User: A tyrosine beside a phenylalanine marks the site on my target, a small secreted protein from Exobasidiomycetes.

Target: MNFFTSTLAVINLALLVSAAPNKSEEALTKRVDNRQLVSFQGGDGAAFCKAWKCACVNYEPTNTALYFQATYCQPGDFSGKNTNTEARVYCTFTDGTTQTQVVKHIAAETGATLVN

Starting minibinder: MAEMMRRMKEALPPEDQRVFENLRDAVFGPGAESGEEEASPAQMRRFMRVYRRIAKKRGLPLQ

Here is the predicted structure of the unmutated complex.
């Protein structure tokens, strides 16, 4: 029975390797999580996310060097609950060198409130 | 319409292709390349307006 432990240990070692992937992440920095939590009205997360993305791509910052880079909206909190009242969002602009998050402006335009 | 969007993207440097895809998905939805959803004239006007703004700031060829 216990000699199958080596097979289970290989599976566990694979999980441990997955748990320590930090060495290769520095070249592709997807570790930065720009998502923020907002609450919204109307009870329809899909409609809110459509409005969020529309507001984000249409946004014209006073700093004219900035242009749209990326947007994200998914209904629900970080646990996947509250899909009718909360969403995880970002709206990112750039000047080619530095990224600027404009979530506060888009939240104001869409009637959403930052939850933190 | 999907072929035109693909050709426009392929004409861009790799770094600008990613921003193109992000804009396309934000305006038309993530299924735009599959042809599942027809693009409205309003969506196309919005996409082109924002795309031209980006291209001007990036010094990319327009169209």

How do they meet?

Advisor: Binder helices 2 and 3 cover the target's strand from Y67 to A70, its helical V57 and N58, and nearby loops. Every structure and outcome here comes from computational prediction, with no experiment behind it.

User: Binder I54 rests against target Y67 and F68. What does I54L do?

Advisor: It is expected to hurt. Leucine keeps Y67 but loses F68, and neighbouring contacts rearrange. Isoleucine's branching probably fits the aromatic pair better.

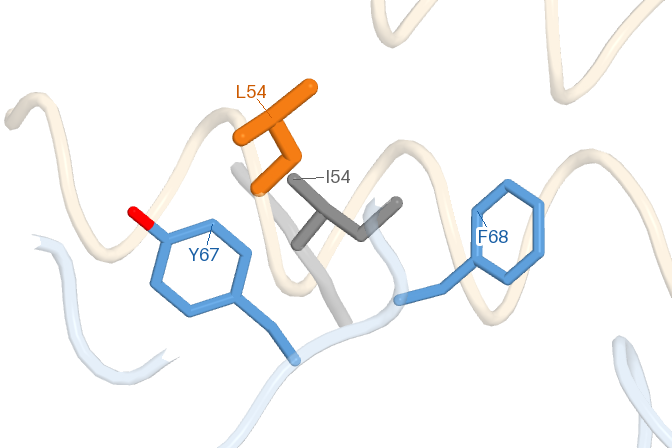
I54L beside target Y67 and F68, with the old side chain gray, the new one orange and target residues blue. In every panel, a dashed line is a polar contact in that particular model; some don't hold up in repeat predictions, and the text doesn't count them.

User: What about V19L/L23Q/R53E/K57R? In order, the originals touch target Q69, V57 and F68, E60, and T64, L66 and Y67.

Advisor: This candidate is expected to hurt badly, and has no reliable pose. Glutamate facing target E60 may turn a salt bridge into repulsion, though no substitution is isolated.

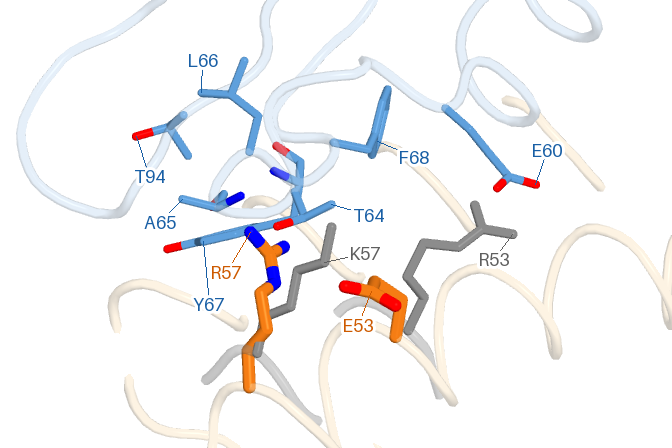
K57R and R53E overlaid on the earlier pose, near target E60, T64 to F68, and T94.

User: And V19L/R46L/R53A/I54E? Binder R46 touches target C54, V57 and N58; the others cover Q69, E60 and the aromatic pair.

Advisor: Expect it to hurt severely. The binder's placement becomes uncertain, perhaps partly because a charge now faces the aromatic rings.

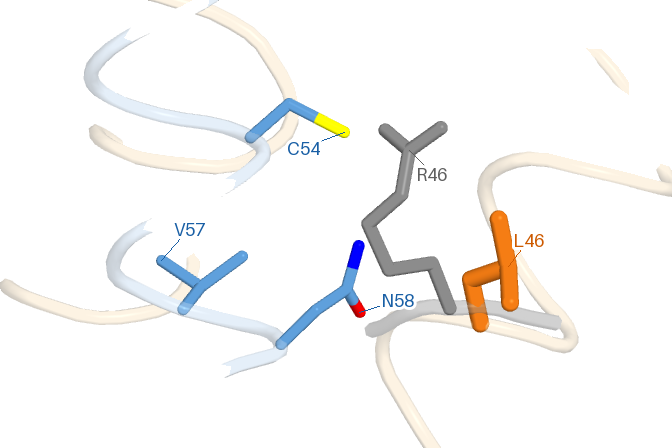
R46L overlaid on the earlier pose, with target C54, V57 and N58.

User: What if R46L comes alone, facing those same three target residues?

Advisor: It is expected to help, and this candidate becomes the current lead. Leucine touches only target V57, whose nonpolar side chain plausibly prefers it to a charged arginine.

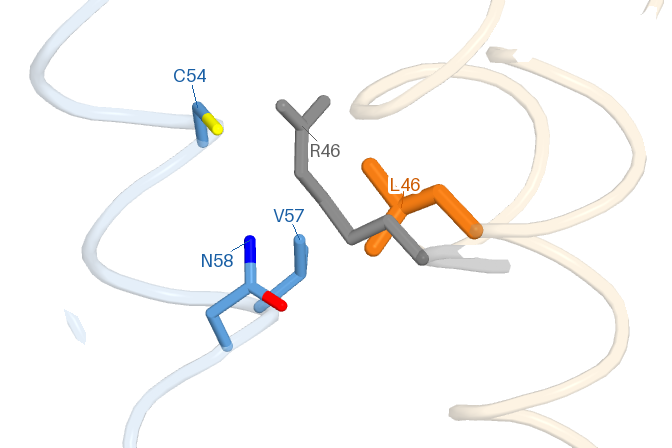
R46L beside target C54, V57 and N58.

User: Binder R18, in helix 2, has no lasting target contact. Does R18Q matter?

Advisor: Little change is predicted, so it is left out. Glutamine finds no partner either.

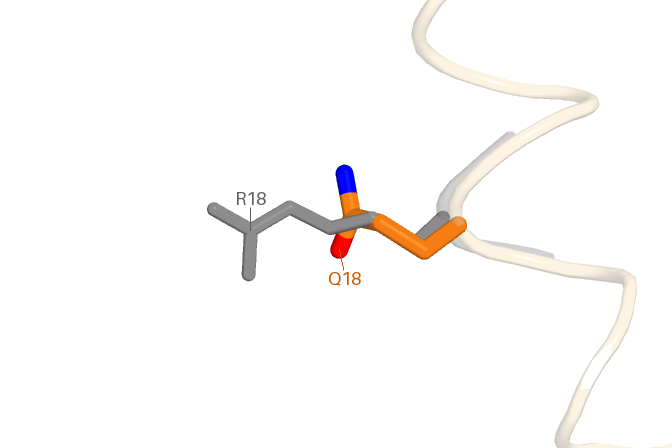
R18Q, with no target residue close enough to draw.

User: Binder L23 lies against target V57 and F68. How does L23M fare?

Advisor: The substitution is expected to hurt. Methionine holds F68 but lets go of V57, although binder L46 gains target N58. Branched leucine seems better shaped to bridge the target's helix and strand.

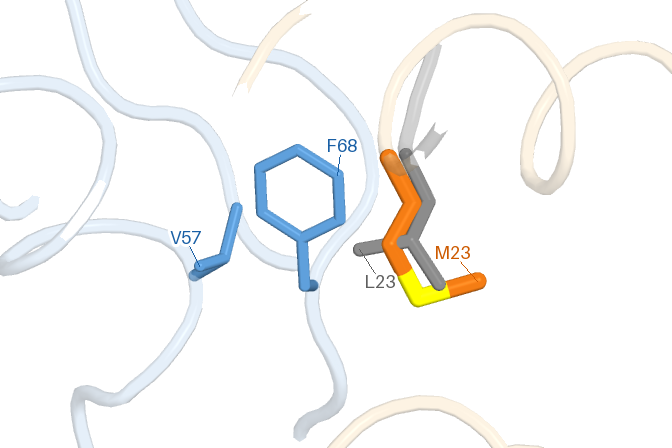
L23M beside target V57 and F68.

User: S34K/E37V/A55L changes two loop residues and one in helix 3, none in steady contact with the target. What follows?

Advisor: Together they are expected to help, and join R46L in the current lead. The new residues form no steady contacts either, so the interface doesn't explain the gain.

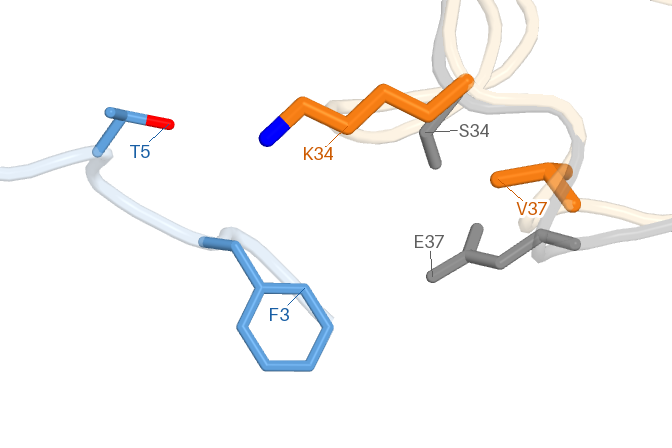
S34K and E37V, with target F3 and T5.

User: Binder K57 hydrogen-bonds to the backbone of target T64 and L66 and leans on Y67. What about K57W?

Advisor: That is expected to hurt greatly. Tryptophan bonds to the target's A65 backbone and touches Y67, D95 and G96, but the binder moves: its I54 loses target F68, and its R58 loses target Y67. The bulky ring probably cannot reproduce lysine's fit against the loop.

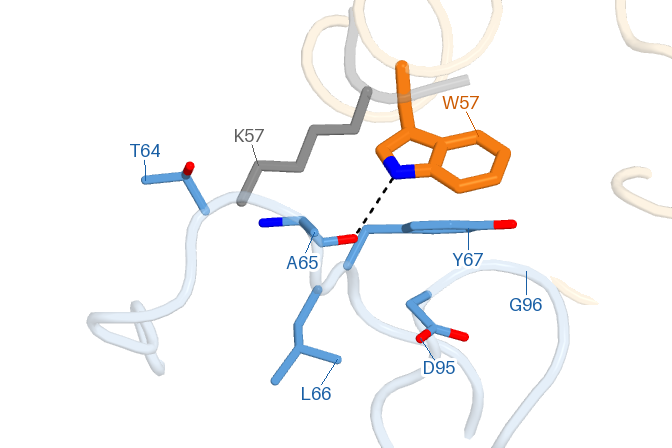
K57W among target T64 to Y67, D95 and G96.

User: And N22D/V50L/K57R? Binder N22 bonds to target Q69's backbone and touches F68 and A70, V50 meets target V57, and K57 holds that loop.

Advisor: The combination is expected to hurt sharply, leaving no dependable pose. Aspartate lacks asparagine's side-chain hydrogen-bond donor, and the larger residues may crowd the site, but these effects cannot be separated.

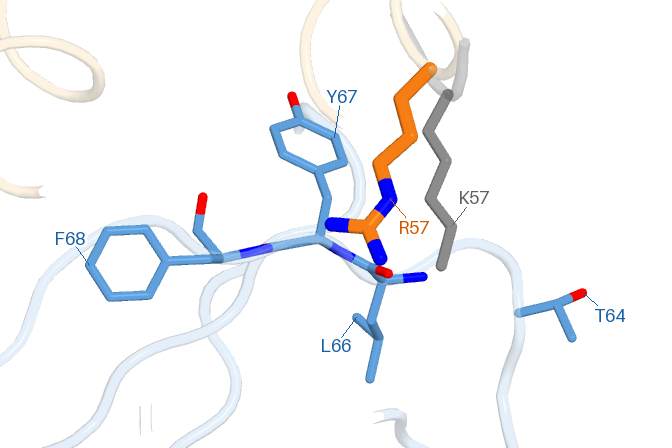
K57R overlaid on the earlier pose, with target T64, L66, Y67 and F68.

User: Binder loop residue S40 has no regular target partner. What does S40T do?

Advisor: It looks neutral and is not kept. The pose moves, but threonine also makes no steady contact.

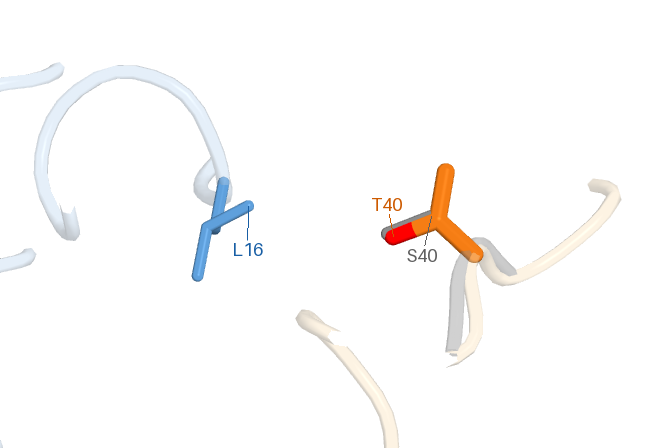
S40T near target L16, with the old binder overlaid on the new pose.

User: Consider R49S/R53Q/I54V/R58Y. Binder R49 hydrogen-bonds to target N58, R53 pairs with target E60, I54 meets both aromatics, and R58 touches target Y67.

Advisor: These are expected to hurt considerably, and no clear pose emerges. Disturbing polar bonds and aromatic packing together may cost helix 3 its grip.

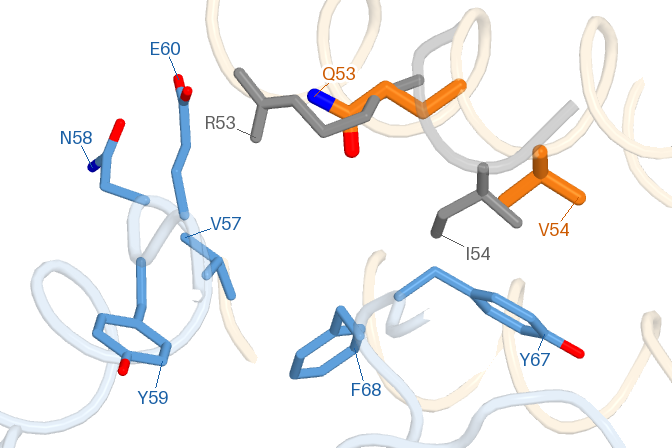
R53Q and I54V overlaid on the earlier pose, with target V57 to E60, Y67 and F68.

User: How about P30L/L46N/I54M/R58F? Binder P30 has no steady partner; the others touch target V57, the aromatic pair and Y67, respectively.

Advisor: Expect this to hurt a great deal. With the placement unresolved, the cause is uncertain, though polar asparagine may suit target V57 poorly.

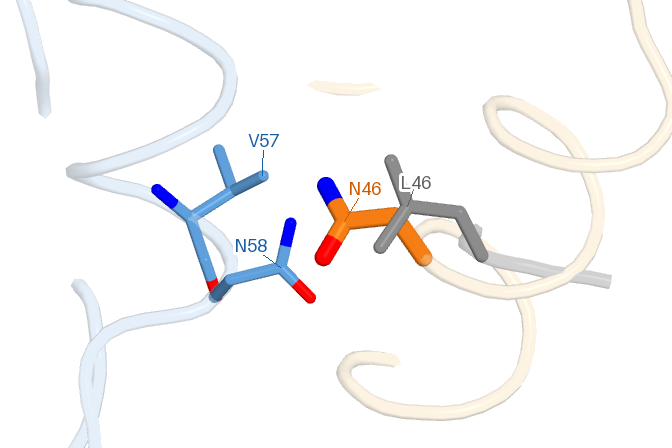
L46N overlaid on the earlier pose, with target V57 and N58.

User: What of A39P, at a binder loop position without lasting target contact?

Advisor: The prediction is essentially unchanged, and the current lead stays. The loop apparently tolerates proline, which gains no contact.

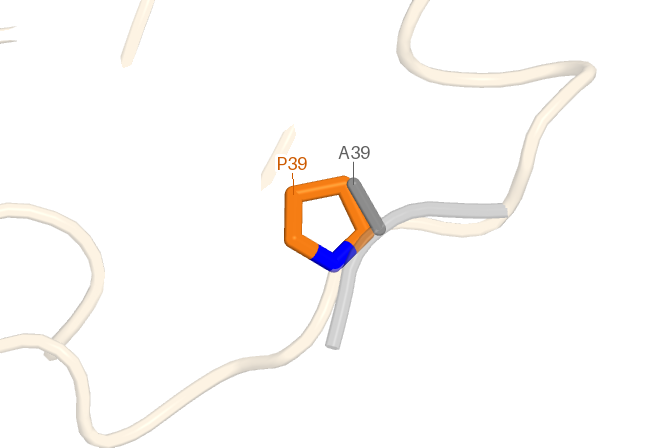
A39P, with no target residue near enough to show.

User: Binder R49 has that hydrogen bond to target N58. What happens with R49Q?

Advisor: No real difference is expected, so arginine stays. The pose shifts and glutamine only grazes N58, suggesting the bond is dispensable.

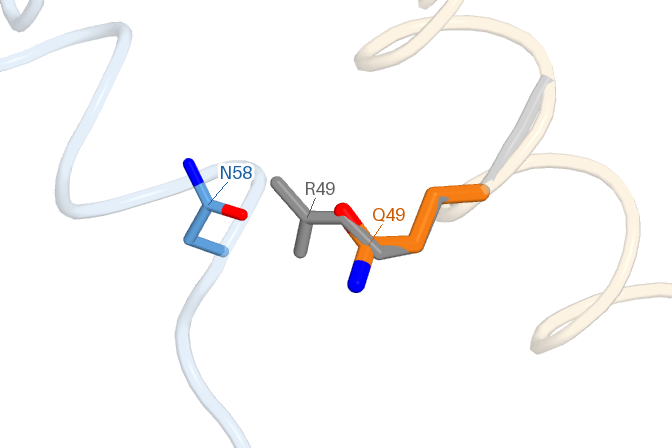
R49Q beside target N58, with the old binder overlaid on the new pose.

User: And E36R/R49S/R53A? Binder E36 has no steady partner, while the arginines engage target N58 and E60.

Advisor: This candidate is expected to hurt. None of the new residues holds the target, and as the binder moves, its I54 loses target F68 while its V27 gains target V57. The missing salt bridge is a plausible cause, though not isolated.

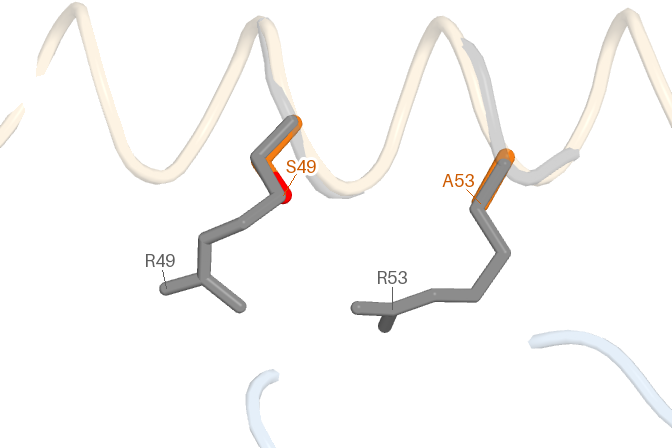
R53A and R49S, with the old binder overlaid on the new pose and no target residue in range.

User: A2V/M5L/R18Q/A39P alters binder helices 1 and 2 and a loop, all at positions without steady target contact. What is predicted?

Advisor: The set is expected to help, and all four enter the current lead. The pose shifts, but none gains a contact that explains the result. R18Q and A39P each look neutral alone, so the helix 1 changes or the combination may matter, perhaps through the binder's own packing.

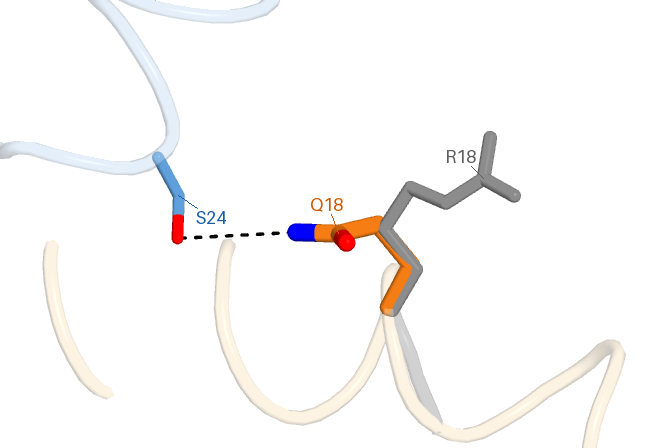
R18Q near target S24, with the old binder overlaid on the new pose.

User: What about V19H/R53L/I54M/K57L? The originals meet the target's Q69, E60, aromatic pair and loop backbone.

Advisor: It is expected to hurt heavily, with no trustworthy pose. Leucine side chains can form neither the salt bridge nor the loop hydrogen bonds, which probably contributes.

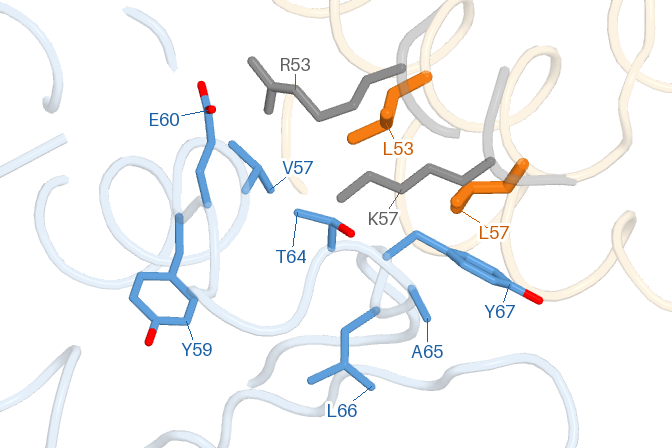
K57L and R53L overlaid on the earlier pose, with target V57, Y59, E60 and T64 to Y67.

User: Binder R49 still bonds to target N58 in the current lead. How does R49Q fare here?

Advisor: It comes out about even and is not adopted. Glutamine again just brushes N58, so that bond seems to add little.

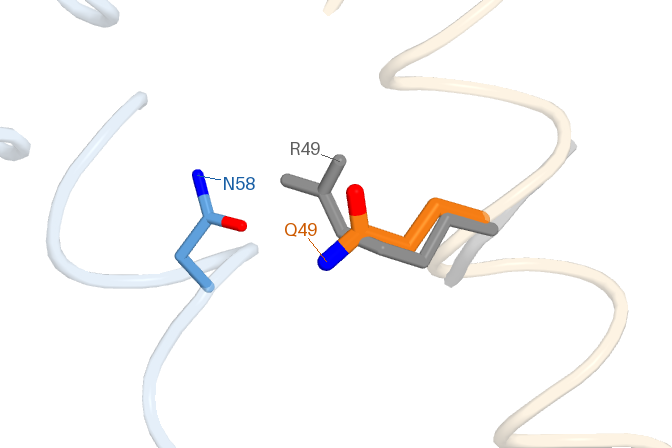
R49Q beside target N58.

User: Which design is best overall?

Advisor: The one carrying A2V/M5L/R18Q/S34K/E37V/A39P/R46L/A55L. It is predicted to be far better than the start, with a confidently modelled interface.

Final sequence: MVEMLRRMKEALPPEDQQVFENLRDAVFGPGAEKGEVEPSPAQMRLFMRVYRRILKKRGLPLQ

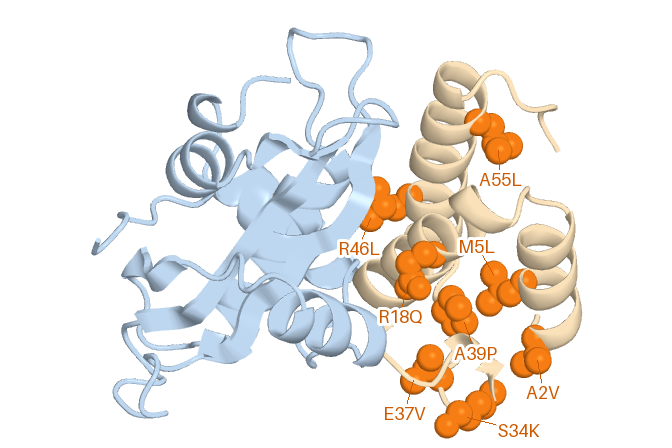
The final complex, with the target pale blue, the binder pale orange and side chains that differ from the start as orange spheres.

User: What does this target want from a binder?

Advisor: The predictions favor branched nonpolar side chains at the centre: binder I54 against target Y67 and F68, L23 spanning target V57 and F68, and L46 on target V57, which binder V27 also touches. Shape appears to matter, since even I54L and L23M are expected to hurt.

Around that patch, they favor a slender hydrogen-bond donor, binder K57, for the target's T64 and L66 backbone, and probably a positive charge, binder R53, opposite target E60. Binder V19 and N22 meet target Q69, and binder R58 meets target Y67, though none is tested alone. Binder position 49 accepts glutamine, and grouped substitutions outside the contact surface can help.

The predictions argue against tryptophan at binder position 57 and, less directly, against polar residues in the nonpolar centre or replacing several interface residues at once.